# Fitting a helical minibinder to MraZ

This site on the transcriptional regulator MraZ from Acidobacteriota poses a mixed chemical problem. Phenylalanines, leucines and prolines offer a greasy surface, but arginines, a lysine and acidic residues lie among them. A binder has to cover the hydrocarbon while leaving those charges either solvated or paired.

The target sequence is: MNGATGFFRGSFQASIDDKGRLKLPARLREQLAQWYGNQVFITSFDPSELRVYPLPVWEEFERRFLSQPSLNPLVQRLMEHANYGQEEEVDSQGRVLIPALLREAVGINGEVVVSGRGKFFGVVARERARAELARAFTPEELQQLSALEQ

The starting minibinder, 73 residues long, is: SEEERERLQRELREVIAQLEEAMAEFDPDNPLVIETREAVKVAKENIENLDAEMMEIITALLRGLLRELRAMQ

Co-folded model of the target and the binder:
């Protein structure tokens, strides 16, 4: 289970430009390059967020699922989602193309929040991220979480 | 962690229960119901042996099936 070089953490505001390219937050870009390289696999399993996996992480998941015939119905669904995903490369300016079909499926344009989810990044529209935060915690709970970070 | 694993298992069991409830509203010979029943069976048989990453992926896939079932109503 613990074979990772590190875990992506934190939430960062970012944007997708008019050509569909996501500018990765600098910290996540540097960690990605250091731990895994600049190739990623971009996909989505439901319309709540995009997922950006370092390519080696995605390939290991894919291999593990494909090697377990007992998971067959789930493997078929995983492969259907993989067919909508794409391998992309982070360019020298820290940007990566998000396929138009996936941007439409998740409903993202312009402003987004990129969150570390351990071995991958989640990408959601900024308005959805705000709604999820407001719904997830009461003001009292948020105060308690802030106290723990001290 | 053990707490995170327990949370993930609880989420997976919850979506399984929702799928079982949703499937009851349809003809058992419906192709989507057949697919969902098999996916639920597989998830239940493997839940104790899945690591956190696989549980998260499987839960997301099952939520997609649930959305499809609810869209048929």

The binder faces the target with helices 2 and 3. Each trial mutates the best design so far, called the parent sequence, and is compared with it. All structures and outcomes here are computed predictions, and real binding may differ.

## Helix 3 and the adjoining face of helix 2

Trial 1 makes E68H, near the end of helix 3. In simulations of the complex, the variant is predicted to bind about as favorably as the parent sequence. The glutamate forms a salt bridge with target R77, whereas the histidine finds no lasting partner, and binder L61 also stops packing against R77. New contacts elsewhere, including a hydrogen bond from binder N46 to target S70, may compensate. The mutation is not kept.

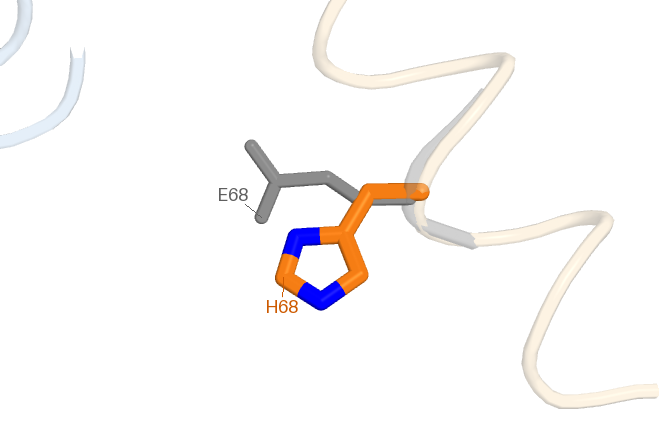
E68H, with the old binder laid onto the new pose, the old side chain gray and the new orange; target residues, blue in close-ups, are too distant to appear here. Here and below, any dashes link polar atoms that lie close in one sampled model; the description keeps to bonds found in a majority of the models.

Trial 2 combines A39T in helix 2 with M54R in helix 3. If both are applied, binding is predicted to go down. Binder A39 only grazes target P73 and L74, while binder M54 lies against target R64 and F65. The variant cannot be placed reliably, so its contacts are unknown. An arginine beside target R64 could be repelled, but the two mutations cannot be judged separately, and both are dropped.

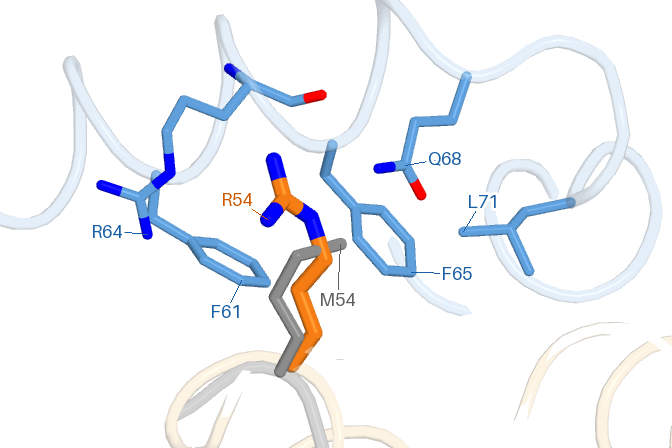
M54R, with target F61, R64, F65, Q68 and L71.

Trial 3 introduces L65Y in helix 3. With it in place, modelled binding is about the same as for the parent sequence. Leucine and tyrosine both rest against target R77, so the ring appears to add little to what an aliphatic side chain already supplies. The leucine stays.

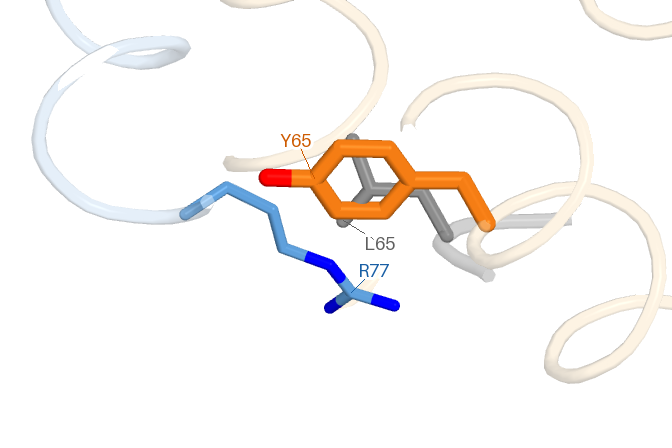
L65Y beside target R77.

Trial 4 puts E56K into helix 3, and the mutation loosens predicted binding. The glutamate pairs with target R51 and leans on target F120, while the lysine variant yields no trustworthy arrangement of the complex. The likely explanation is that a positive charge now faces the arginine that the acid had neutralized. The parent sequence is unchanged.

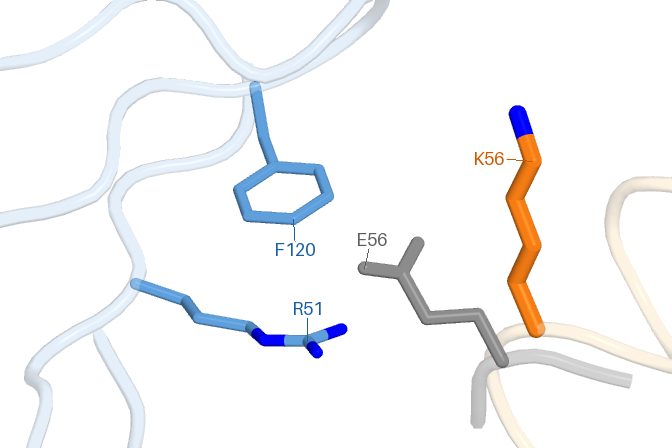
E56K, with target R51 and F120.

In trial 5, E38M in helix 2 likely leaves complex formation unaffected. The glutamate sits against target P73, and the methionine, although more hydrophobic, hardly reaches that ring. Contacts appear elsewhere, among them a hydrogen bond from binder R67 to target S48, but bring no net benefit, and the mutation is left behind.

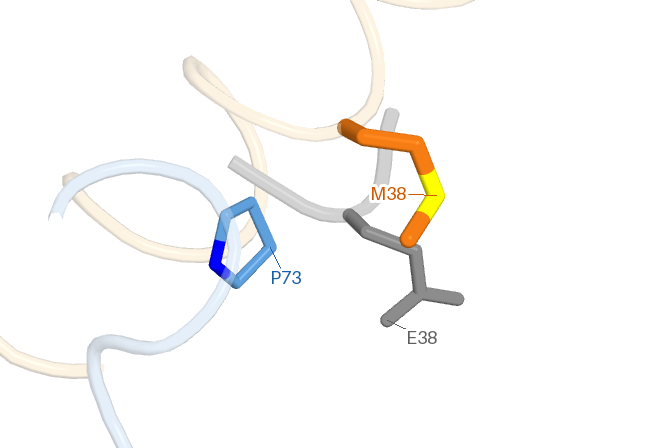
E38M near target P73.

## Around the target's arginines

Trial 6 pairs E35D in helix 2 with D51A in the loop before helix 3. The simulated variant is expected to bind about as well as the parent sequence. The shorter acid at binder position 35 still reaches target R77, but the alanine gives up a salt bridge to target R64. That bridge may be dispensable because binder E53 also pairs with R64, although the two mutations could mask each other. Neither is retained.

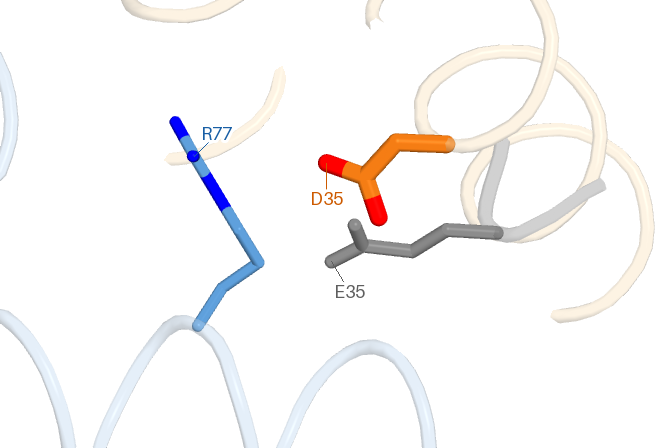
E35D beside target R77.

Trial 7 applies E56D, and computed binding goes up. Aspartate keeps the salt bridge to target R51 but loses the glutamate's packing against target F120, and binder E38 comes away from target P73. These losses do not explain a gain. One possibility is that the shorter side chain holds the same charge pair while giving up less freedom of motion. E56D joins the parent sequence.

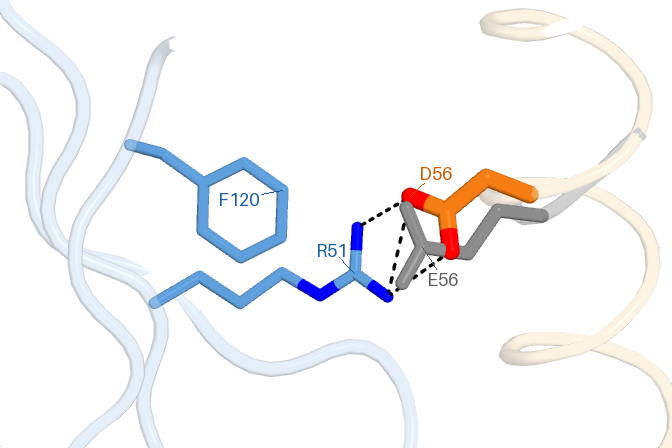
E56D, with target R51 and F120.

Trial 8 makes D56A. With alanine there, predicted binding is far weaker than for the parent sequence. The salt bridge disappears, leaving a methyl group that scarcely meets target R51. Binder E53 gains packing against target K119, and binder R67 no longer sits near the like charge of target R128, but neither makes up the loss. Together with the lysine result, this suggests that R51 needs an acidic partner. The aspartate stays.

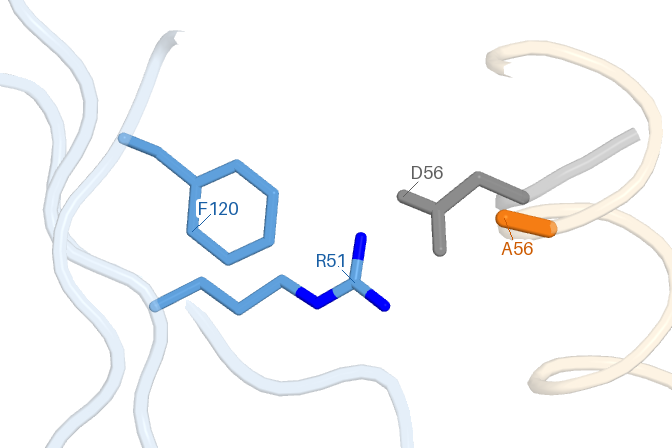
D56A, with target R51 and F120.

Trial 9 builds L65Q into the parent sequence, where it preserves modelled binding. Glutamine lies along target R77 as leucine does, and binder E38 regains its contact with target P73. Since aliphatic, aromatic and polar residues all serve, binder position 65 probably needs little more than some bulk beside the arginine. The mutation is not carried forward.

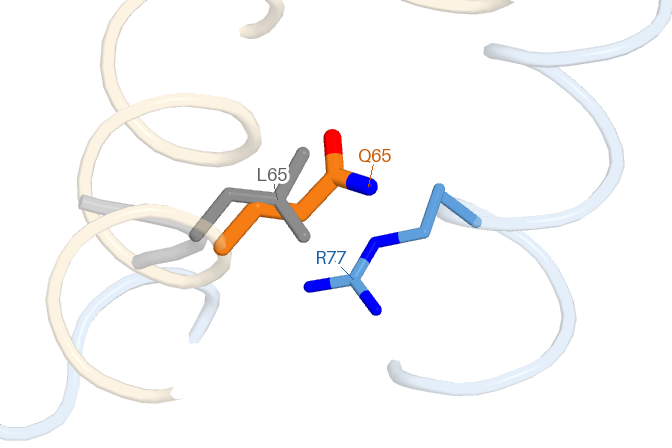
L65Q beside target R77.

## The phenylalanine patch and its neighboring loop

Trial 10 brings M54F and R67A into helix 3, and together they likely favor complex formation. The methionine touches target F61, R64 and F65; phenylalanine keeps these and extends to target Q68 and L71. Nearby, binder I57 and L61 gain packing against target F65.

At binder position 67, alanine still meets target P47, but sheds both a salt bridge to target D46 and an unfavorable approach to target R128. Binder R63 now rests against D46. Broader aromatic packing and relief of repulsion could both contribute, and this trial does not separate them. Both mutations are carried forward.

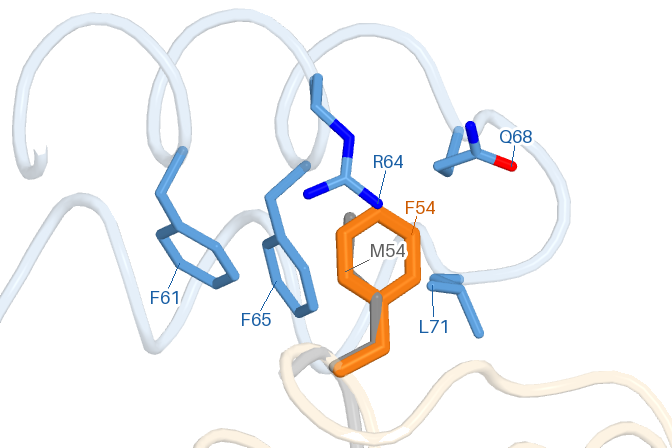
M54F among target F61, R64, F65, Q68 and L71.

Trial 11 makes I57V in helix 3. In the simulated complex, this variant is predicted to bind more favorably than the parent sequence. Isoleucine contacts target F45, F61 and F65, whereas valine keeps F45 and F61, and binder L61 also loses touch with F65. The contacts alone do not account for the improvement, though a smaller side chain may fit more easily one helical turn from binder F54. The valine enters the parent sequence.

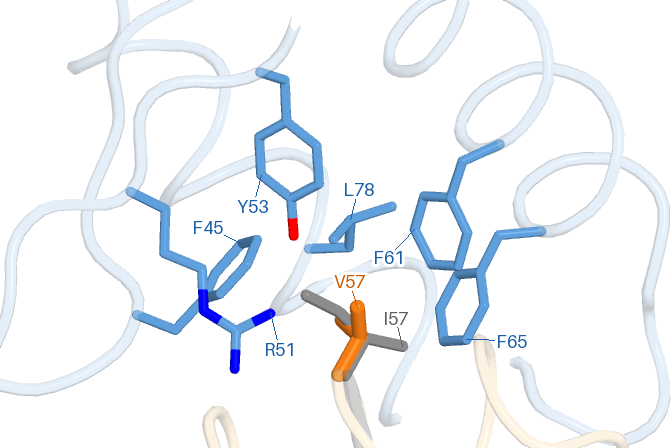
I57V, with target F45, R51, Y53, F61, F65 and L78.

Trial 12 applies F54Q, and binding is expected to fall. Glutamine offers a hydrogen bond to target Q68 in place of the ring's packing across target F61, R64, F65, Q68 and L71. Binder A39 also loses contact with target L74. A hydrogen bond that must compete with water seems poor compensation for so much buried surface. The phenylalanine stays, although this comparison does not tell us how much it adds over methionine.

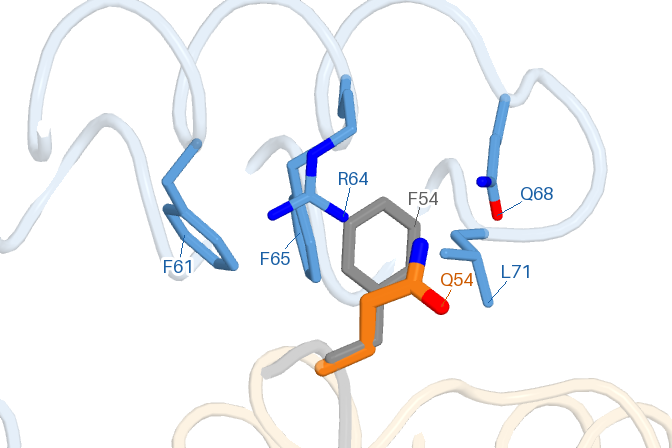
F54Q among target F61, R64, F65, Q68 and L71.

Trial 13 places V42F in helix 2. With this mutation, computed binding is weaker than for the parent sequence. Valine fits against target L71 and P73, while phenylalanine meets target N72 and L74 instead. Binder L61 gains a contact with L74, but binder N46 and F54 both lose L71. The ring appears too bulky to let this target loop settle against both helices, and the valine is retained.

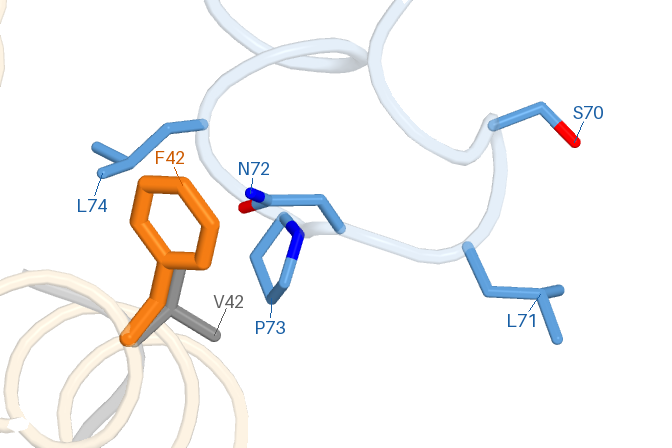
V42F, with target S70, L71, N72, P73 and L74.

## An outlying binder loop and the surface around target R77

Trial 14 introduces F26M into a binder loop, and the mutation leaves predicted binding about where it was. Neither side chain makes a persistent contact with the target, which fits a position outside the interface. The parent sequence keeps its phenylalanine.

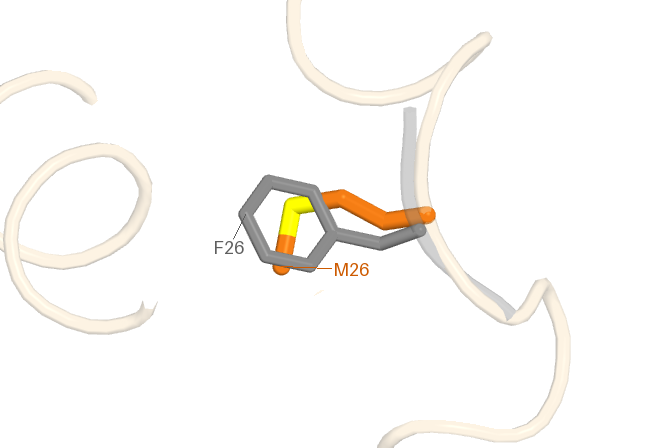
F26M, with no target residue near enough to be drawn.

Trial 15 combines E35R and E68R, which together likely disfavor complex formation. Both glutamates form salt bridges with target R77, and both arginines bring positive charge close to it. Binder R35 does pair with target E80, replacing a close approach between acids, while binder A39 loses its packing on target L74. Since E68H is tolerated in an earlier parent sequence, the cost probably comes from repulsion or from leaving R77 without either acid. Neither mutation can be blamed alone, and both are dropped.

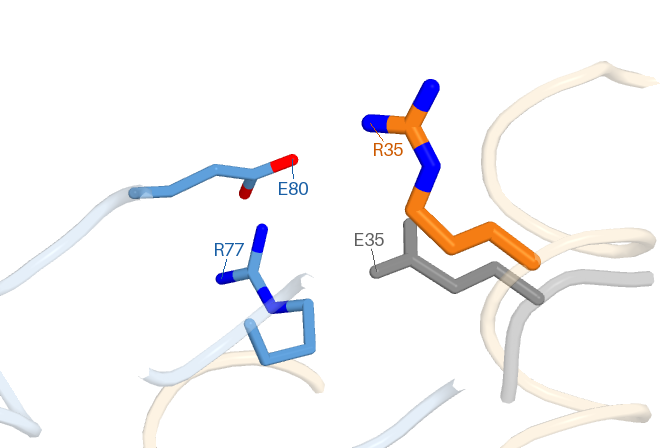
E35R, with target R77 and E80.

Trial 16 makes L61V in helix 3. The variant is predicted to bind less favorably than the parent sequence. Leucine reaches target F45, R77, L78 and H81, with a backbone hydrogen bond to R77. Valine retains only the packing against F45 and R77. It is probably too short to fill this recess, and its branching close to the backbone is also less suited to a helix. The leucine stays.

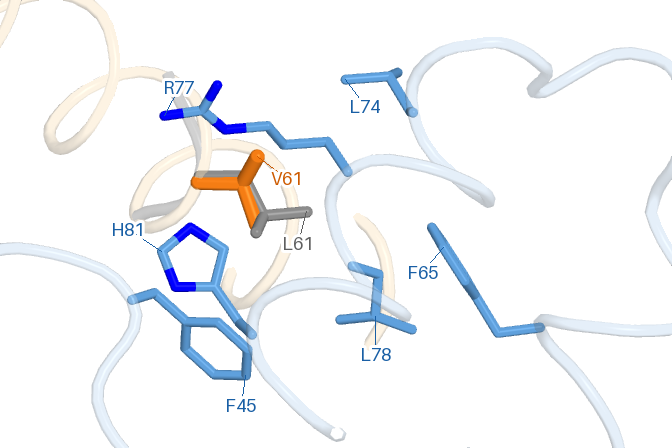
L61V, with target F45, F65, L74, R77, L78 and H81.

## The interface as a whole

The best design is the one from trial 11, carrying M54F, E56D, I57V and R67A, and its predicted binding is far better than that of the starting design.

Its sequence is: SEEERERLQRELREVIAQLEEAMAEFDPDNPLVIETREAVKVAKENIENLDAEFMDVITALLRGLLAELRAMQ

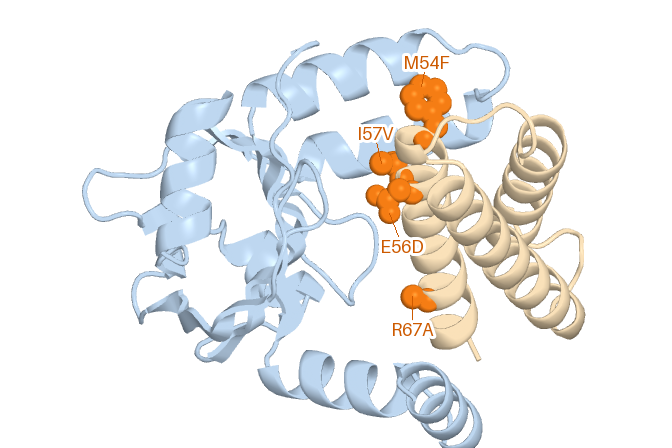
The whole final complex, with the target pale blue, the binder pale orange and the side chains that differ from the start as orange spheres.

The predictions favor a binder whose helix 3 carries nonpolar side chains of well-matched size: phenylalanine at 54 spanning target F61, F65 and L71, valine at 57 against target F45 and F61, and leucine at 61 reaching target L78 and H81. On helix 2, a compact valine at 42 suits target L71 and P73. Alanine at binder position 67 is favored in company with F54, but is untested alone.

Around this core, the predictions favor acids facing the target's arginines, above all at binder position 56, where aspartate is preferred to glutamate opposite target R51. Acidic character at binder positions 35 and 68 suits target R77, although the acid at 68 appears replaceable. Binder positions 26, 38 and 65 tolerate the substitutions tried. The binder changes to avoid are removing or reversing the charge at 56, putting arginines at both 35 and 68, trading the ring at 54 for a polar amide, crowding 42 with an aromatic ring, and shortening the leucine at 61.